Interviewer: An aspartate sits among the hydrophobic strand residues of this site, on a DUF3060 domain-containing protein from a Gemmatimonadota bacterium.

The target is: MRTPQTTSLVFRGSPGWAVRGMTSALFLVIAAACASDATAPEETVSEERYVLQSVDGSPLPFAVSLPPGPVSVEVTAGSVRVISTGTCSVSDTARIDNQGTVTTEVDIQSCTWTASGSAISLTFSDHAFTGTVVGTTLTLIQGDESWVYVGD

The starting minibinder is: MTMEEIAKRLKRIRARLKNLSPEIFYQLLLGTYKYFKNQGEIEGVSDEELERIAQEVLREIEEEEQ

A model of the two together, with the target as the first chain:
Amino acid sequence: MRTPQTTSLVFRGSPGWAVRGMTSALFLVIAAACASDATAPEETVSEERYVLQSVDGSPLPFAVSLPPGPVSVEVTAGSVRVISTGTCSVSDTARIDNQGTVTTEVDIQSCTWTASGSAISLTFSDHAFTGTVVGTTLTLIQGDESWVYVGD
Amino acid sequence: MTMEEIAKRLKRIRARLKNLSPEIFYQLLLGTYKYFKNQGEIEGVSDEELERIAQEVLREIEEEEQ
Repeated sequence: MRTPQTTSLVFRGSPGWAVRGMTSALFLVIAAACASDATAPEETVSEERYVLQSVDGSPLPFAVSLPPGPVSVEVTAGSVRVISTGTCSVSDTARIDNQGTVTTEVDIQSCTWTASGSAISLTFSDHAFTGTVVGTTLTLIQGDESWVYVGD
Repeated sequence: MTMEEIAKRLKRIRARLKNLSPEIFYQLLLGTYKYFKNQGEIEGVSDEELERIAQEVLREIEEEEQ
């Protein structure tokens, strides 16, 4: 008789072992183990979102075009999403006035990022940005222009 | 700003705003050239030559995007 296989072995109120004993009081705590497993954080993906505040110290909208001309283009909004897995995206919203016809364009581009201390680099298929993250402030440098974002 | 600096700046802007049509980008570039010519920062270049140079920059961008 060796098999109490109903032990299905794993024992009813729990896999059939360890269900009792006063020293098993420890295991009663462990009976919440299934909950522990459910509460154990697996790998979590986190995301930080930064919202564009200024370009070269001037608030939005940022004028790309210089007057006078038949076309004006302004950046009216922007954001950067940085994901803990090493991916990112940059969104820019532009208002285009073409001789009185106004349209809005949203441009979203995927990137990868790396960081070291406060330094951050974003790499796209055909270009890259460098900058810093200090507290909730992300600053990206493009040429001699500073694009400043704040985390929300 | 020089014409080379203007073109580099607007190419960086176009890298962010890739949905700008080629026609809009051409007009931004040409308008910026004319602005700085009127300020006296670009000299010795006719408006017709500015148009030609702006078209050349646009062709370079289109080739790079192939």

Designer: That aspartate is target D92, paired with binder R16. All structures and binding effects here come from prediction, not laboratory measurement. Each round alters the template, the best design so far.

Interviewer: Take A15Q, in helix 1. The alanine's backbone hydrogen-bonds to target Q109.

Designer: Expected affinity hardly moves, so the template stays. Glutamine keeps that bond, touches target H127 and bonds to Q142, without evident benefit.

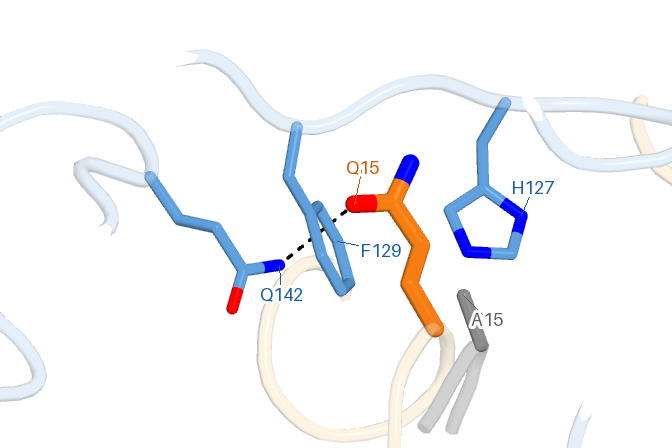
A15Q near target H127, F129 and Q142, with the old side chain gray, the new orange and target residues blue. Throughout, dashed lines are the polar contacts of just the one model drawn; the discussion ignores those that don't recur across predictions.

Interviewer: What about R12H with Q27E? R12 rests on target G143, and Q27, in helix 2, on target V71.

Designer: The pair is expected to reduce affinity sharply. Histidine meets target Q142, while glutamate loses steady contact. A charge may suit the valine poorly, but either swap could be responsible.

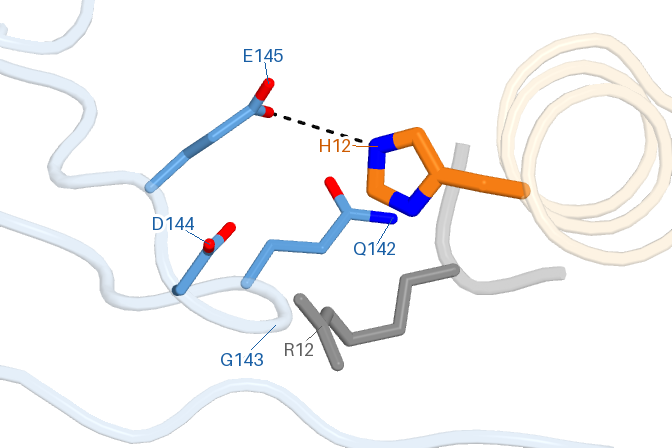
R12H beside target Q142, G143, D144 and E145.

Interviewer: And R16I with L20F? Besides bridging to target D92, R16 lies against F129 and W147 and bonds to Q109, Q142 and Y149. Loop residue L20 touches target I96.

Designer: A steep fall in affinity is expected, with no reliable placement of the binder. Isoleucine cannot supply arginine's charge or side-chain hydrogen bonds, a plausible cause.

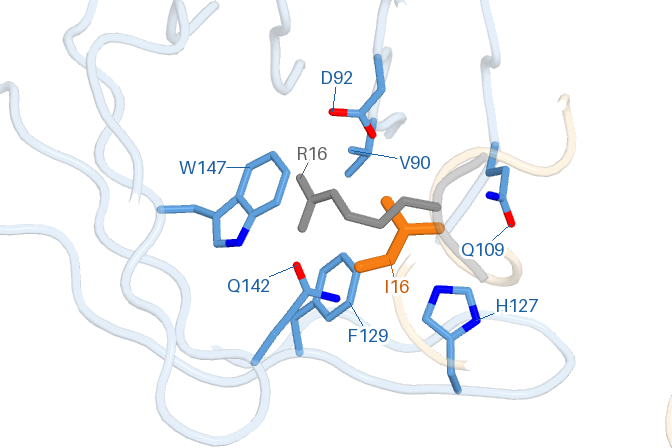
R16I overlaid on the template's pose, near target D92, F129 and W147.

Interviewer: R9I with Y35W? R9 forms a salt bridge with target E145, and Y35 covers target L66 and P67.

Designer: These are expected to reduce affinity greatly. The binding arrangement is too uncertain to show why.

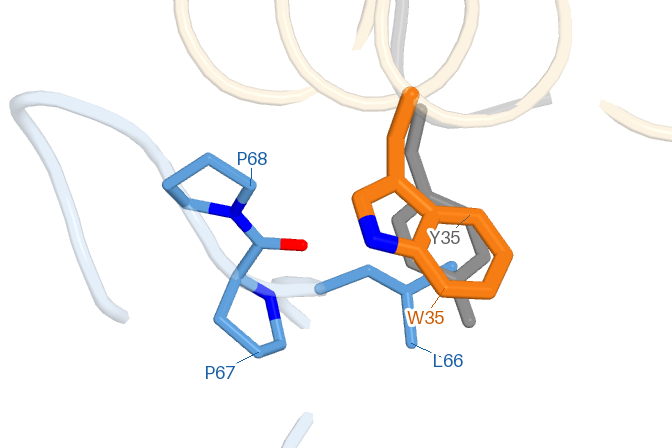
Y35W overlaid on the template's pose, by target L66, P67 and P68.

Interviewer: R16F with K18H alters that arginine and a loop lysine, which contacts target D107 and Q109 and pairs with D126.

Designer: Expected affinity drops heavily, without a trustworthy complex. Losing two salt bridges could explain it.

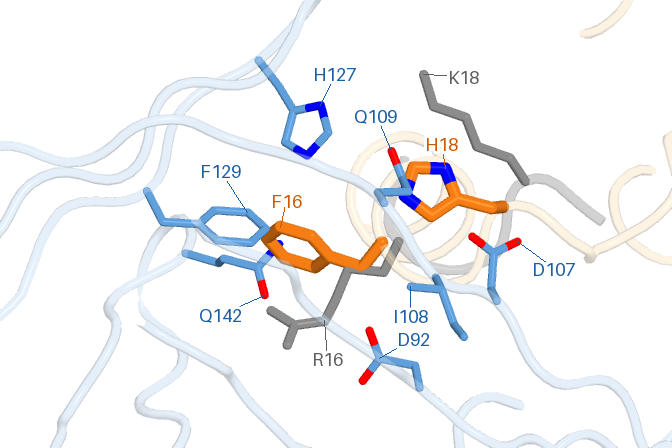
R16F and K18H overlaid on the template's pose, near target D92, D107 and Q109.

Interviewer: G31Q with T32A, in helix 2? Glycine has no stable contact, and threonine grazes target L66.

Designer: They are expected to enhance affinity and become the template. Q31 lies against target G69 and V71 and hydrogen-bonds to the latter's backbone, while A32 brushes L66 and P67. Glutamine's reach may help, though the swaps aren't separated.

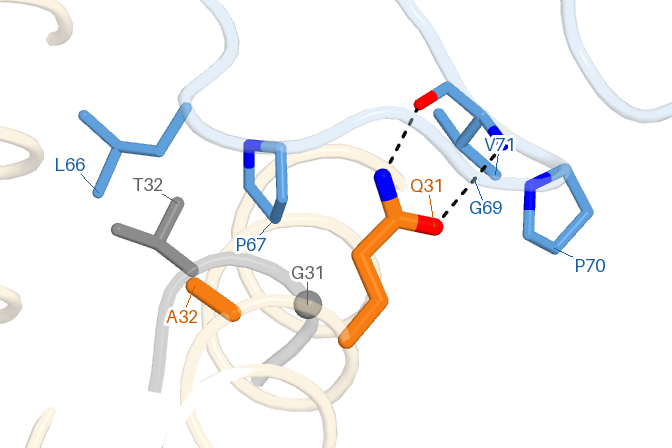
G31Q and T32A beside target L66, P67, G69 and V71.

Interviewer: R9N with R12N? Here R9 contacts target L66 and E145, and R12 contacts target Q142, G143 and D144.

Designer: Affinity is expected to hold, leaving the template unchanged. N9 loses contact, while N12 keeps a backbone bond to target Q142. Both arginines' salt bridges seem dispensable.

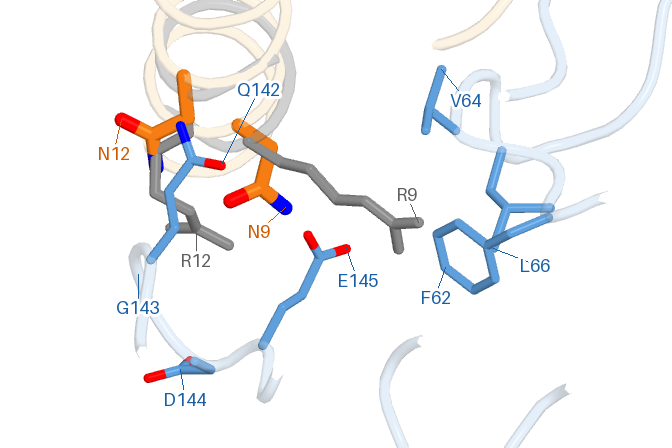
R9N and R12N near target L66, Q142, D144 and E145.

Interviewer: L17P? This loop leucine sits on target A94.

Designer: It is expected to reduce affinity severely. Proline makes no lasting contact and the binder shifts, perhaps because the ring constrains the loop's backbone.

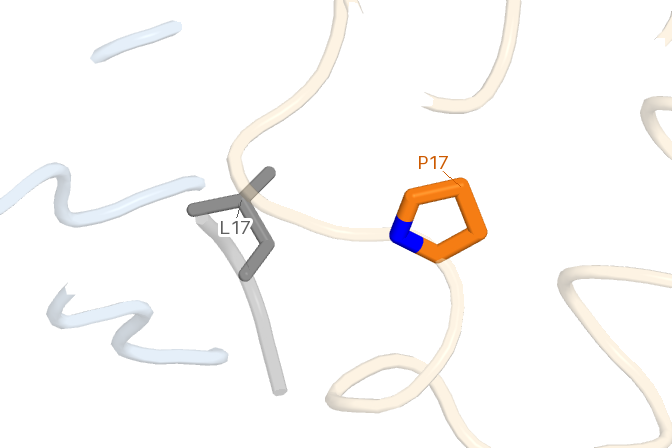
L17P, with the old binder overlaid on the new pose.

Interviewer: I6F with R16L? I6, in helix 1, has no steady partner, while R16 holds its network around target D92.

Designer: Expect a large reduction in affinity. The binder moves, F6 meets target P67, and L16 only skims target V73, D92 and A94. Again, a hydrophobic replacement seems unable to do arginine's job, though it never comes alone.

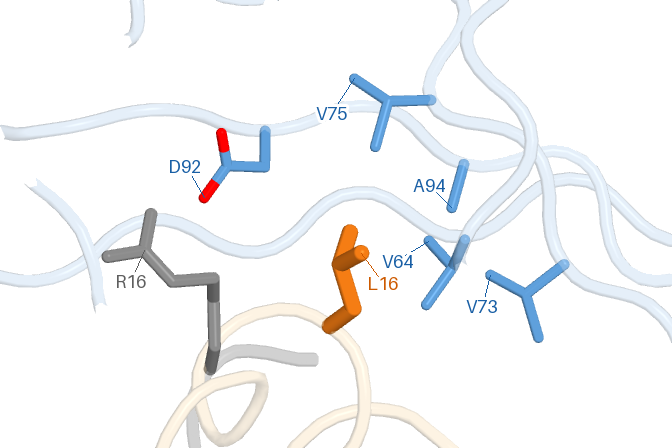
R16L near target V73, D92 and A94, with the old binder overlaid on the new pose.

Interviewer: Q39K in helix 2 with E64A in helix 3? Neither original steadily touches the target.

Designer: No real change in affinity is expected, and neither is kept. The replacements also stay clear of the target.

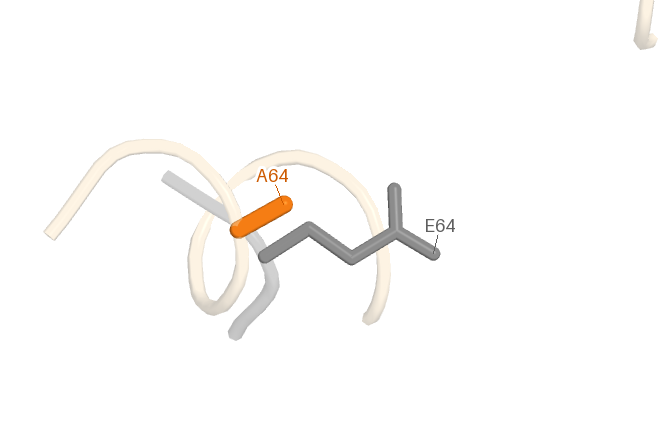
E64A, with no target residue close enough to draw.

Interviewer: L17F with A32I? Leucine rests on target A94, and alanine brushes target L66 and P67.

Designer: Together they are expected to reduce affinity markedly. F17 spreads over target D92, T93 and A94, and I32 presses on P67. The binder shifts and L28 loses target V73, suggesting too much bulk.

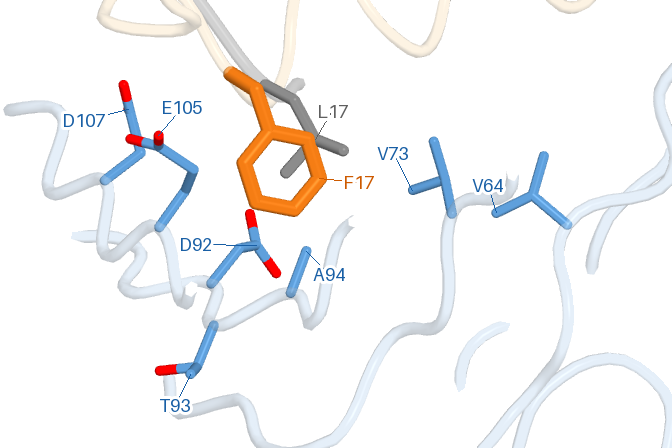
L17F near target D92, T93 and A94.

Interviewer: A15Q on the present template? Alanine still bonds to target Q109 through its backbone.

Designer: This time it is expected to enhance affinity, and it joins the template. Glutamine again adds target H127 and Q142. Those contacts may help, but don't explain why the gain appears only with Q31 and A32 present.

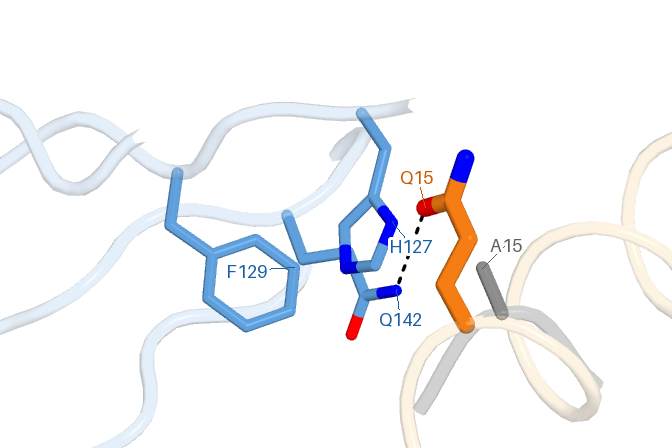
A15Q beside target H127, F129 and Q142.

Interviewer: R9K? The arginine now just grazes target L66.

Designer: Expected affinity is level, so R9 stays. Lysine pairs with target E145, another apparently optional salt bridge.

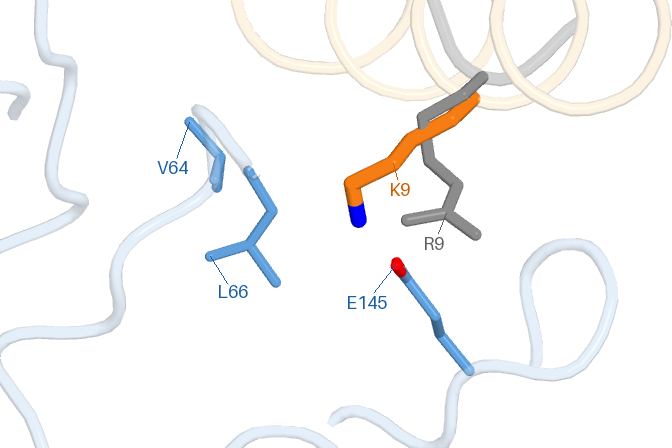
R9K near target V64, L66 and E145.

Interviewer: F36Y with E65S? F36, in helix 2, touches target P67. E65, in helix 3, lies near the like-charged target D126.

Designer: The combination is expected to reduce affinity. Tyrosine keeps P67 and serine barely reaches D126. Binder L20 loses target V73 and E105, but the cause is unclear.

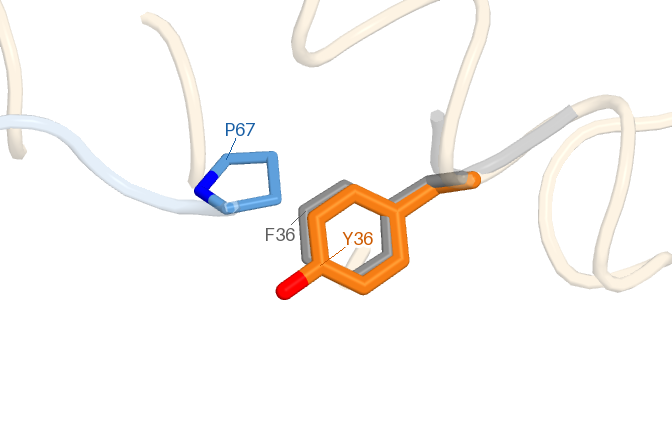
F36Y beside target P67.

Interviewer: L10G with N19R? L10, in helix 1, lacks steady target contact. Loop residue N19 bonds through its backbone to target D107.

Designer: These are expected to enhance affinity, and both enter the template. R19 keeps the bond and also lies against D107, while G10 grazes target L66. Positive charge may suit this acidic strand, though neither swap is isolated.

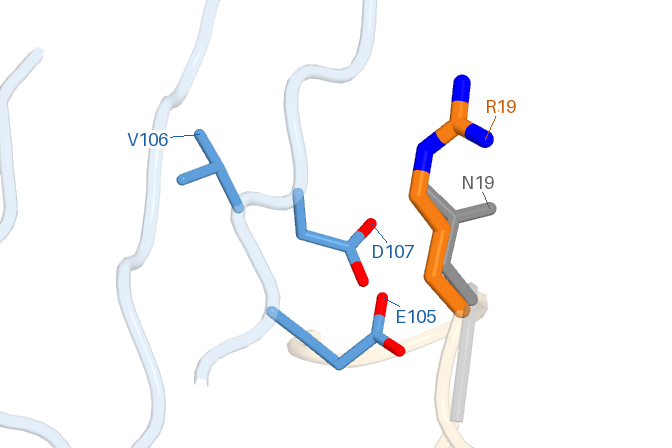
N19R beside target E105, V106 and D107.

Interviewer: K18P with Q27L? K18 engages target D107, Q109 and D126, and Q27 touches target V71.

Designer: Affinity is expected to stay similar, and the template stands. Proline rests on D107 and Q109, and leucine keeps V71. New contacts from neighboring loop residues may offset lysine's lost bonds.

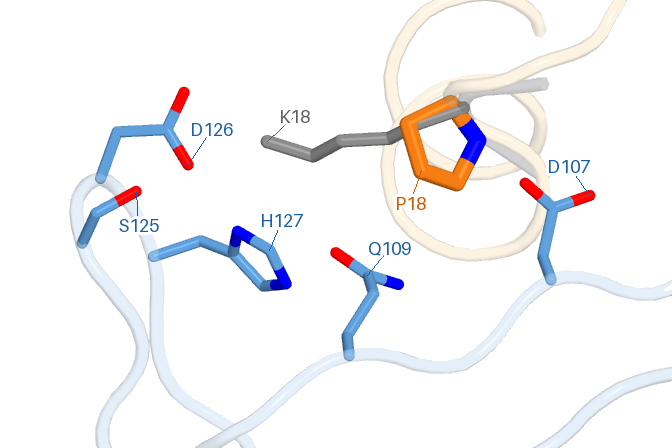
K18P near target D107, Q109 and D126.

Interviewer: Q15A with L17F? Q15 contacts target Q109, H127 and Q142, and L17 touches target A94.

Designer: That is expected to reduce affinity. Alanine loses the Q142 bond, undoing an earlier gain, while phenylalanine contacts target V75, D92 and A94. Either could contribute.

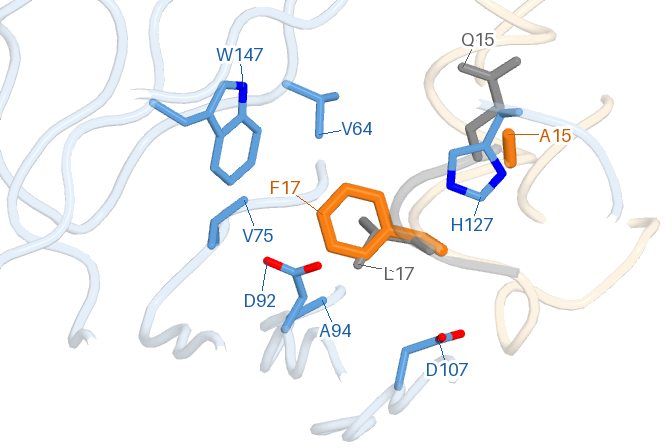
Q15A and L17F near target V75, D92, A94 and H127.

Interviewer: S21P with F36Y? The loop serine has no stable partner, and F36 sits on target P67.

Designer: Expected affinity is essentially unchanged, so neither is kept. Proline skims target I96 and E105, and tyrosine retains P67. This hints that E65S contributed to the earlier loss, although the templates differ.

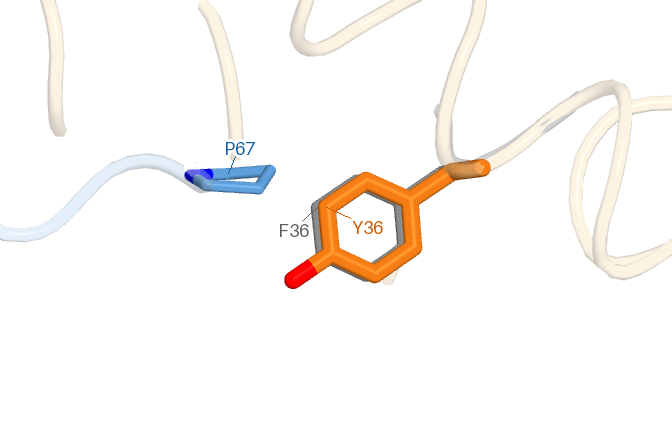
F36Y next to target P67.

Interviewer: Which design is best overall?

Designer: The one carrying L10G, A15Q, N19R, G31Q and T32A. It is expected to bind far better than the start, with a confidently modelled interface.

Its sequence is: MTMEEIAKRGKRIRQRLKRLSPEIFYQLLLQAYKYFKNQGEIEGVSDEELERIAQEVLREIEEEEQ

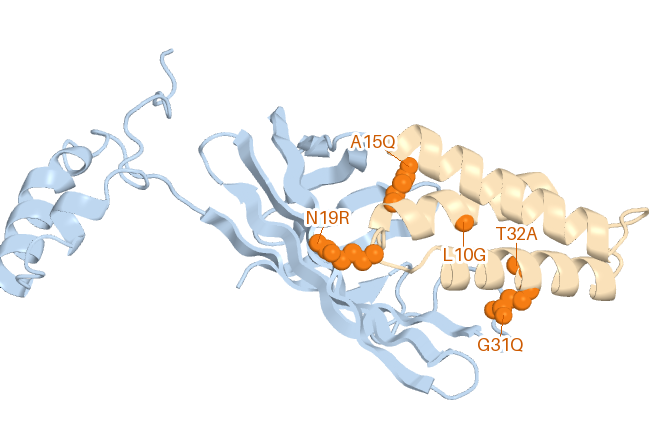
The final complex, target pale blue and binder pale orange, with changed side chains as orange spheres.

Interviewer: What does this target want from a binder?

Designer: The predictions favor arginine at binder position 16, pairing with target D92 beside F129 and W147, and glutamine at 15 reaching target Q142. Binder L17, L20, I24 and L28 provide aliphatic cover for target A94, I96, V71 and V73. The favored design also has R19 against target D107, Q31 bonding to the backbone of target V71, and a small residue at 32, with aromatics at 35 and 36 on target P67. Salt bridges from binder positions 9 and 12 appear optional. The predictions argue against proline at 17 and, from paired swaps only, against hydrophobic replacements at 16 or extra bulk at 17 and 32.